The target is a type II toxin-antitoxin system HicB family antitoxin from Bacillota.

Target sequence: MKTLNDYMKMAYRMEIVEDKEEGGYVVSYPDLPGCITCGETIEAAVANAVDAKKAWIEAALEEEIEIHEPDNLEEDSGPFKLRIPRSLHR

Starting nanobody (VHH), numbered sequentially along the chain: QVQLVESGGGLVQAGGSLRLSCAASERTSSIINMGWFRQAPGKEREFVAAITWNGSNTDYADSVKGRFTISRDNNKNTISLQMNSLKPEDTAVYYCAASMRAVPLSSIKGYDHWGQGTQVTVSS

Here is the predicted structure of the unmutated complex.
Amino acid sequence: MKTLNDYMKMAYRMEIVEDKEEGGYVVSYPDLPGCITCGETIEAAVANAVDAKKAWIEAALEEEIEIHEPDNLEEDSGPFKLRIPRSLHR
Amino acid sequence: QVQLVESGGGLVQAGGSLRLSCAASERTSSIINMGWFRQAPGKEREFVAAITWNGSNTDYADSVKGRFTISRDNNKNTISLQMNSLKPEDTAVYYCAASMRAVPLSSIKGYDHWGQGTQVTVSS
Repeated sequence: MKTLNDYMKMAYRMEIVEDKEEGGYVVSYPDLPGCITCGETIEAAVANAVDAKKAWIEAALEEEIEIHEPDNLEEDSGPFKLRIPRSLHR
Repeated sequence: QVQLVESGGGLVQAGGSLRLSCAASERTSSIINMGWFRQAPGKEREFVAAITWNGSNTDYADSVKGRFTISRDNNKNTISLQMNSLKPEDTAVYYCAASMRAVPLSSIKGYDHWGQGTQVTVSS
């Protein structure tokens, strides 16, 4: 039912970790098991991660592997509900 | 060229345990995911468990969850599969596999390199 483009629009969390041993940065998507890549700079690593997400989803759709959707931002139990404005995205 | 070598297979009674190991022939950052698949006689090869090279994600087939645990060595070139509470249905050749691409951990088509396999036999 959902297409590659649908999943690419979803807000999957990235985790970025510096690799002090080999240098560079590792990016993974916790909600997409096995979707991990790296790059020499943060910019390169993130660009590679977007490509990896696309390839991962394409493989999952082809093999009919379940693709978990990212959790919505939980409603905060505090006095206000907050979201990041689009103007702060790049 | 990456070569994968499995060890630890053997014969064990039902309810017993085995630990499989798989070592890559050379240290390389090209391996992204490693895992275990198995094939019983007359059946298709099926996913068992897999782990990312940095250990951040694991995945397991439903039939082995809670009984099998995949782990990796600190140096990232060796994975292990601890198999507890073994059943006769677990009897199969177990294959180590590695992927050079970011694919779903359970994707059989995503694994580019395969070991020769190690036999696990669980008797009643």

All structures and binding effects here are model predictions, and experiments might show something different.

## Mutant 1: S107K, I108H

With S107K and I108H in CDR3, predicted affinity falls sharply relative to the starting design. Binder S107 originally hydrogen bonds to target E63, and binder I108 grazes the same residue. Lysine might seem a natural partner for glutamate, but the mutant has no reliable modelled placement, so neither substitution can be singled out. Both are dropped.

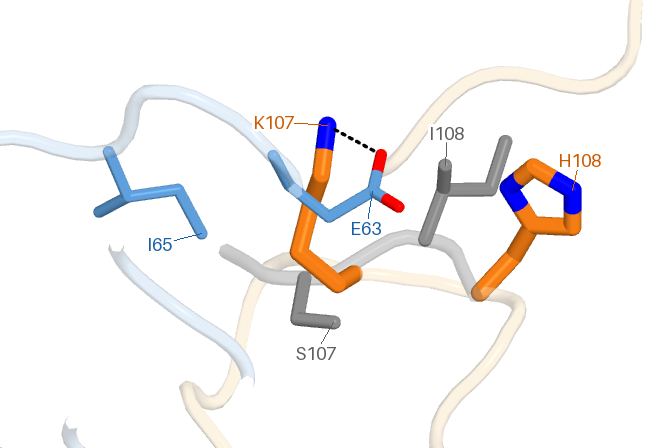
S107K and I108H near target E63 and I65, with old side chains in gray, new ones in orange and target residues in blue. In every panel, a dashed line is a polar contact in that particular model; the description keeps to bonds found in a majority of the models.

## Mutant 2: N57T

N57T, in CDR2, leaves predicted affinity about level. Threonine rests against target P33 just as asparagine does, suggesting that either modest polar side chain can supply this contact. The starting design remains the running best.

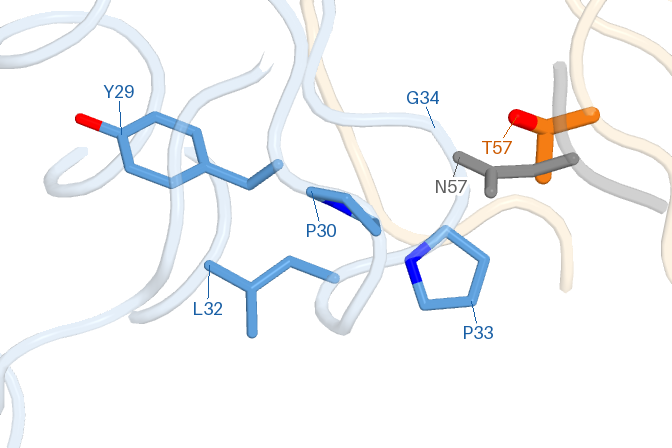
N57T with target Y29, P30, L32, P33 and G34.

## Mutant 3: N54L, N57R

The CDR2 pair N54L and N57R gives a poorer predicted binder. Leucine keeps the contact that N54 makes with target I36 and adds target V26, but binder W53 loses its own contact with V26. Arginine gives up target P33 and only skims target S28 and P30. The leucine may merely take over packing that the tryptophan already provides, though the two effects cannot be separated. Neither is kept.

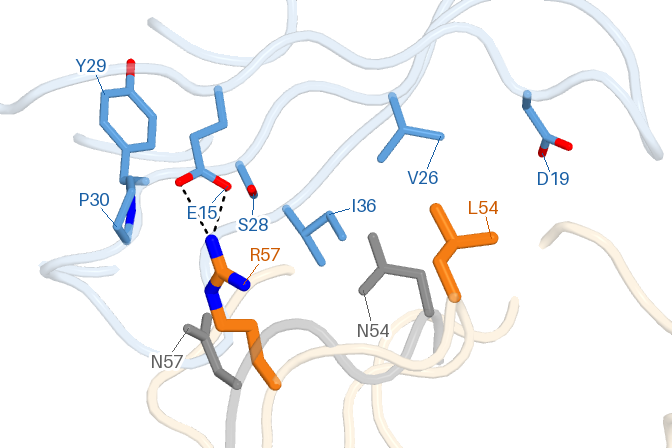
N54L and N57R with nearby target residues, including V26, S28, P30 and I36.

## Mutant 4: L105I

L105I, in CDR3, underperforms in silico. Both residues lie against target P33 and G34 and form a backbone-to-backbone hydrogen bond with P33, so the contacts do not explain the drop. Isoleucine branches closer to the main chain, which could suit this loop less well. Leucine stays.

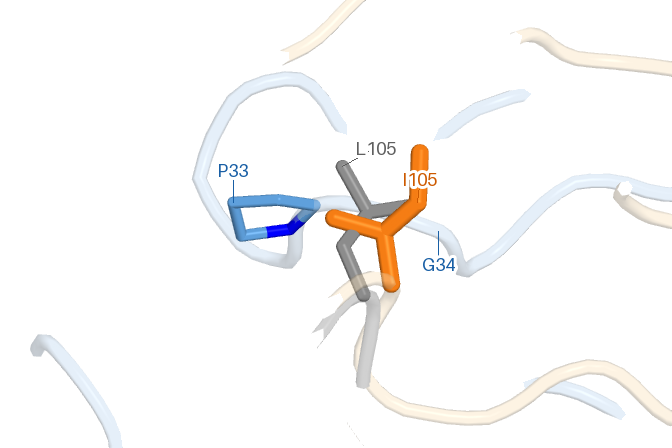
L105I beside target P33 and G34.

## Mutant 5: S107F, I108K

S107F with I108K makes a far poorer predicted binder. The original serine hydrogen bonds to target E63 and the isoleucine brushes it, whereas the mutant cannot be placed on the target with confidence. As in mutant 1, position 107 grows while position 108 turns polar, so crowding and loss of a hydrophobic side chain are both possible causes. The pair is discarded.

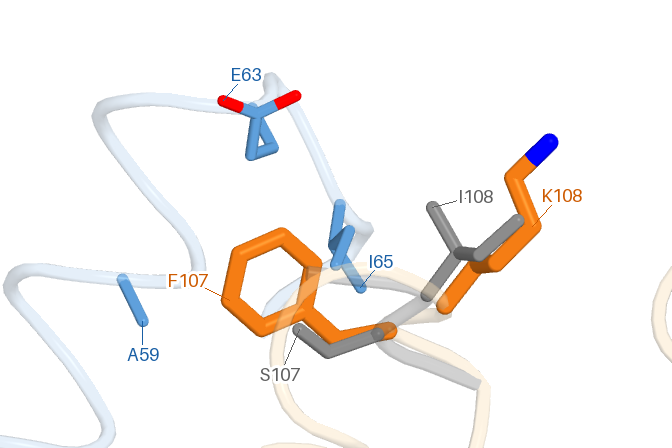
S107F and I108K with target A59, E63 and I65.

## Mutant 6: A102G, V103Q

Predicted affinity falls when A102G and V103Q are combined in CDR3. Binder A102 sits against target C35, while glycine makes only faint contact with target G34 and I36. Q103 keeps the backbone hydrogen bond to target W56 and adds a main-chain one with target G34. Elsewhere, binder N57 gains a hydrogen bond to the G34 backbone and binder P104 reaches target A59.

These additions do not yield a net benefit. Losing the alanine methyl and loosening the loop may be costly, although the glutamine could also be responsible. Neither is retained.

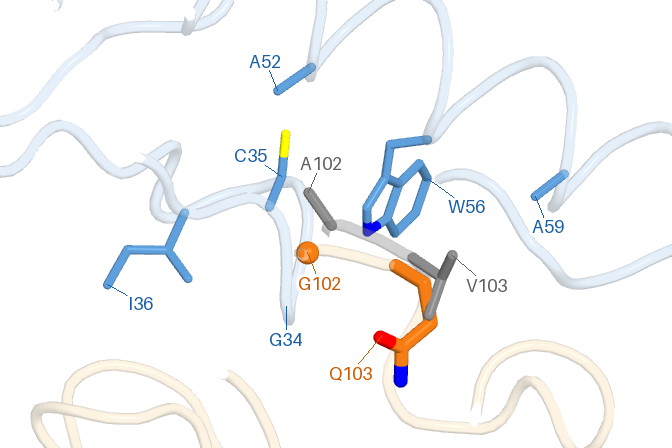
V103Q and A102G with target G34, C35, I36, A52, W56 and A59.

## Mutant 7: V103M

V103M is about as good a predicted binder as the running best. The backbone hydrogen bond from binder position 103 to target W56 disappears, and the longer methionine side chain settles against target A59. The nonpolar contact may roughly offset the lost bond. Valine is kept.

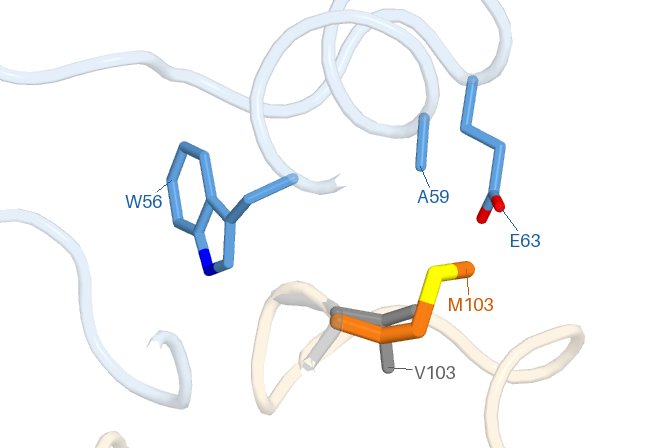
V103M with target W56, A59 and E63.

## Mutant 8: N33I, S107A

N33I in CDR1, together with S107A in CDR3, outperforms the running best in silico. Each removes a side-chain hydrogen bond: binder N33 to the backbone of target G34, and binder S107 to target E63. The isoleucine lies only loosely against G34, and the alanine against target E63 and I65. Meanwhile, binder N57 picks up a hydrogen bond to the G34 backbone, binder V103 gains contact with target A59, and binder L105 loses its packing against target P33.

The original bonds are evidently dispensable in this combination, perhaps because N57 takes over at G34 and the loops settle differently. The credit cannot be divided, and both substitutions enter the new running best.

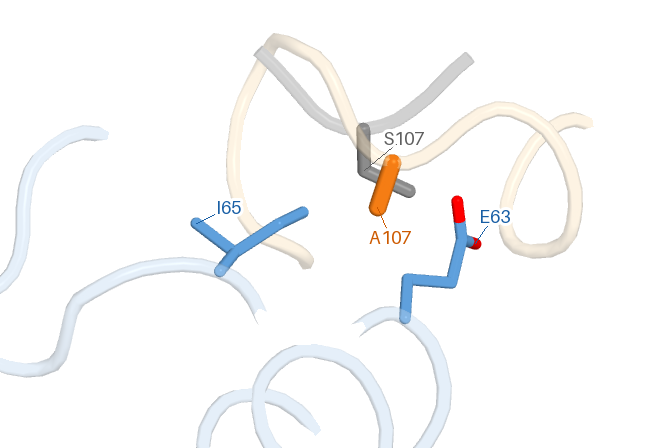
S107A beside target E63 and I65.

## Mutant 9: P104N

Predicted affinity drops steeply with P104N. This CDR3 proline nestles against target W56 and A60, both helical, and I65 in the following loop. Asparagine leaves the complex without a dependable predicted arrangement. A polar amide probably suits this hydrophobic patch poorly, and the loop also loses the rigidity of the proline ring. P104 stays.

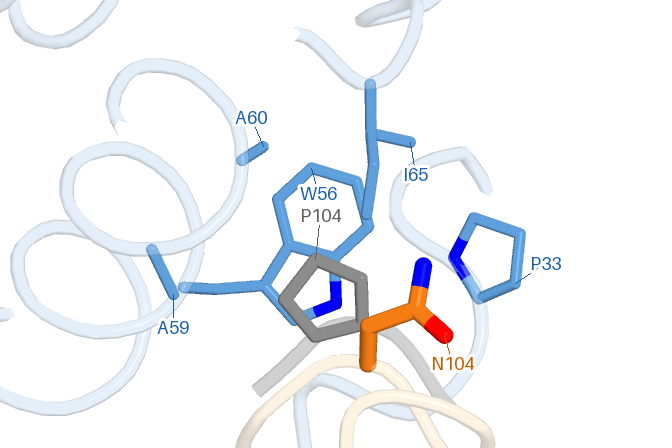
P104N with target P33, W56, A59, A60 and I65.

## Mutant 10: T52K

T52K, in CDR2, underperforms by a wide margin in silico. The threonine makes only light contact with target G34 and I36, yet with lysine no binding mode is predicted with confidence. A long, charged side chain may have neither room nor a partner here, so a lightly contacting position can still be restrictive. Threonine is retained.

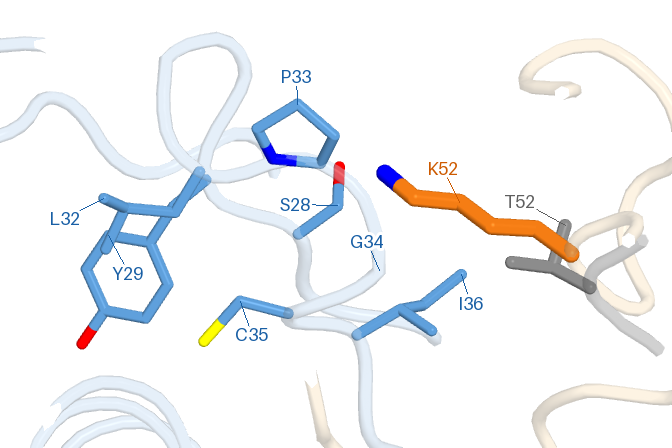
T52K with surrounding target residues, including P33, G34, C35 and I36.

## Mutant 11: L105F

L105F makes little difference to predicted affinity. In the running best, leucine lies against target G34, and phenylalanine covers target P33 as well. Binder T52 gains packing with target I36, but binder N57 loses its packing with P33, so the changes may cancel. Since a larger ring is tolerated, the result with isoleucine more likely reflects shape than size. Leucine remains.

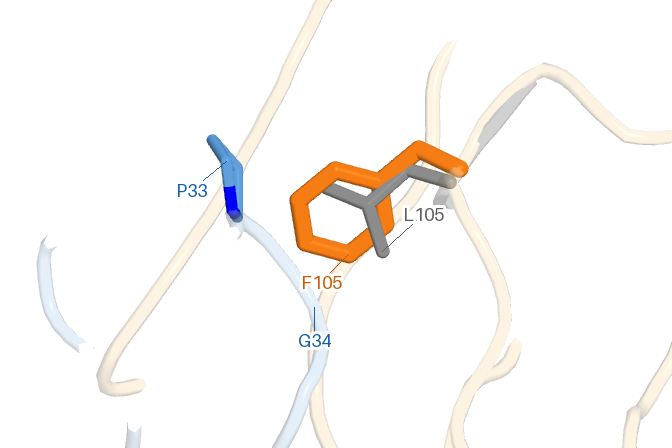
L105F beside target P33 and G34.

## Mutant 12: N57S, A107P

Combining N57S and A107P lowers predicted affinity. Binder N57 rests on target P33 and hydrogen bonds to the target G34 backbone, while the shorter serine hardly reaches either. Proline fits more closely than alanine against target E63 and I65, but its CDR3 neighbors lose ground: V103 parts from target A59, P104 from I65, and the I108 backbone no longer hydrogen bonds to E63. Either the shortened side chain or a reshaped CDR3 could account for the loss, and both substitutions are dropped.

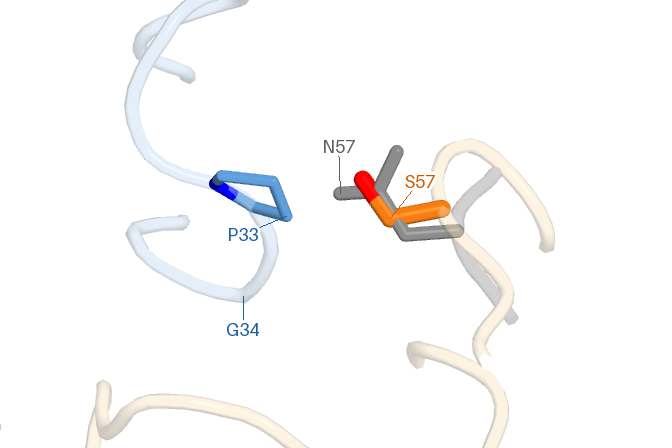
N57S beside target P33 and G34.

## Mutant 13: V103A, S106E

Predicted affinity rises with the CDR3 substitutions V103A and S106E. Alanine gives up valine's contact with target A59, keeps the backbone hydrogen bond to target W56, and adds a main-chain bond with target G34. Where S106 only grazes target E63 and I65, glutamate lies against I65, presumably through the nonpolar part of its side chain.

The G34 bond also appears with glutamine in mutant 6, so it neither requires a small residue nor guarantees a gain. Here it may work together with the added I65 contact, but neither substitution is tested alone. Both join the running best.

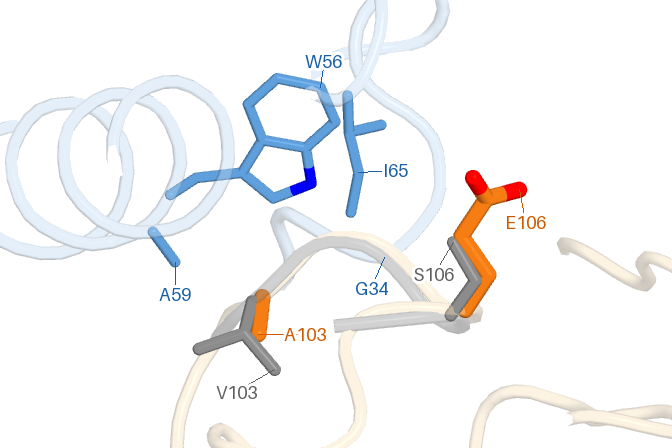
V103A and S106E with target G34, W56, A59 and I65.

## Mutant 14: A103T, P104L

A103T with P104L is a much poorer predicted binder. Before the change, the A103 backbone bonds to target G34 and W56, and P104 sits against target W56, A60 and I65. Afterwards, the placement of the nanobody is too uncertain to interpret. Position 103 has already accommodated valine and methionine, which points toward the loss of proline, though threonine may contribute. Neither is carried forward.

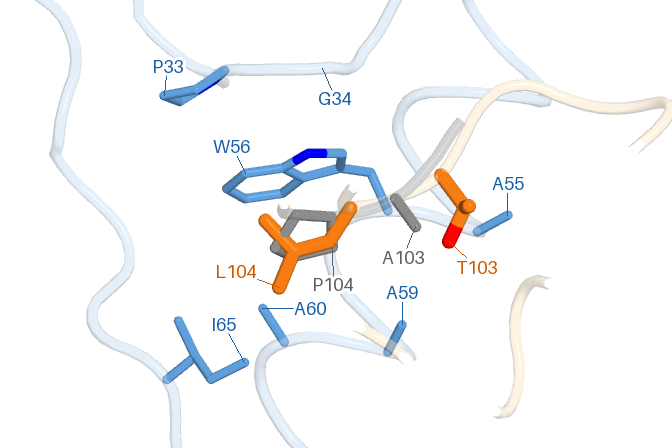
P104L and A103T with nearby target residues, including G34, W56, A60 and I65.

## Mutant 15: P104W

With P104W alone, predicted affinity falls a long way. Proline's contacts with target W56, A60 and I65 give way to a complex that cannot be modelled reliably. Polar, aliphatic and aromatic replacements have now all fared badly, the leucine as part of a pair. This suggests that proline's compact shape and backbone constraint matter beyond hydrophobicity, and it is kept.

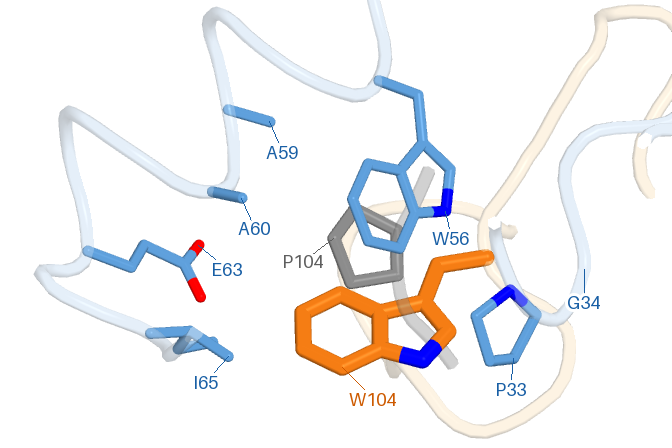
P104W with nearby target residues, including W56, A59, A60 and I65.

## Mutant 16: G110A

G110A, in CDR3, gives a better predicted binder. Glycine and alanine both make only marginal contact with target E63, so the contacts offer no explanation. Alanine has less backbone freedom and may help hold the loop in its bound shape. The substitution is added to the running best.

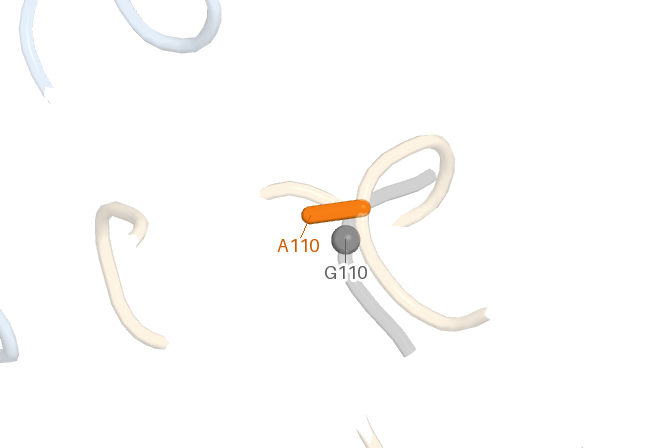
G110A, with no target residue close enough to be drawn.

## Mutant 17: A102F

A102F underperforms the running best in silico. The alanine fits against target C35 and A52, while phenylalanine keeps A52 but exchanges C35 for target T37. Binder P104 gains target A59, yet binder A103 loses its main-chain bond with target G34 and binder N57 loses its packing with target P33. The ring may push the binder away from this target loop. Alanine stays.

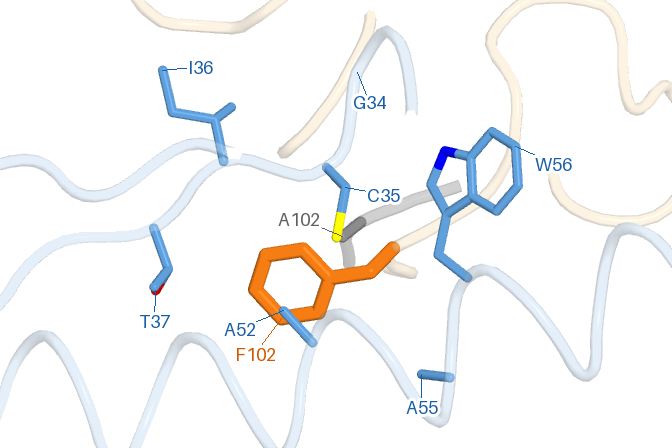
A102F with surrounding target residues, including C35, T37 and A52.

## Final design

The best design overall is mutant 16, which carries N33I, V103A, S106E, S107A and G110A. It is a far better predicted binder than the starting nanobody, and its interface is modelled with confidence.

Final sequence: QVQLVESGGGLVQAGGSLRLSCAASERTSSIIIMGWFRQAPGKEREFVAAITWNGSNTDYADSVKGRFTISRDNNKNTISLQMNSLKPEDTAVYYCAASMRAAPLEAIKAYDHWGQGTQVTVSS

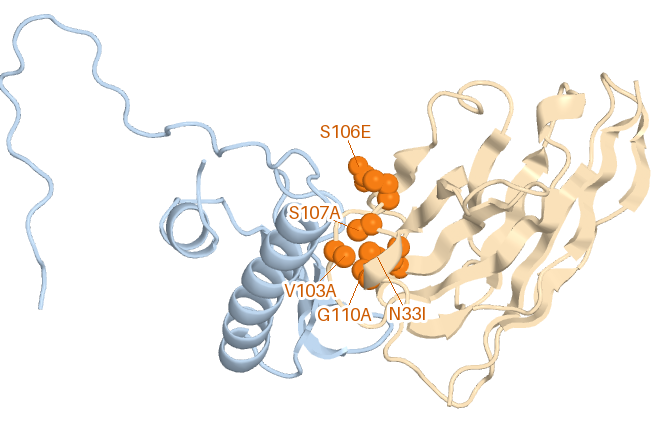
The whole final complex, with the target in pale blue, the binder in pale orange and side chains that differ from the start as orange spheres.

## What the target wants

The predictions favor a compact CDR3 fitted between the target's P33–C35 loop and its A52–E63 helix. Proline at binder position 104 is the clearest requirement, meeting target W56, A60 and I65. Alanine suits position 102, against target C35 and A52. Position 103 accepts several side chains, and as alanine it offers its backbone to target G34 and W56. Leucine or phenylalanine serves at position 105, over G34.

Further along CDR3, binder E106 contacts target I65, the backbones of binder I108 and K109 hydrogen bond to target E63, and K109 forms a salt bridge with target E62. Alanine is favored at 110, and at 107 when paired with isoleucine at binder position 33.

In CDR2, binder T52 rests against target I36, and W53, which is never varied, covers target V26 and I36. Binder N57 touches target P33 and bonds to the G34 backbone. Threonine matches it in the starting design, before that bond appears.

The predictions argue against replacing P104, or placing lysine at 52, phenylalanine at 102 or isoleucine at 105. Evidence from paired substitutions also disfavors glycine at 102, arginine or serine at 57, proline at 107, and a large residue at 107 alongside a polar one at 108. An added contact often brings no predicted gain here when a neighbor loses one.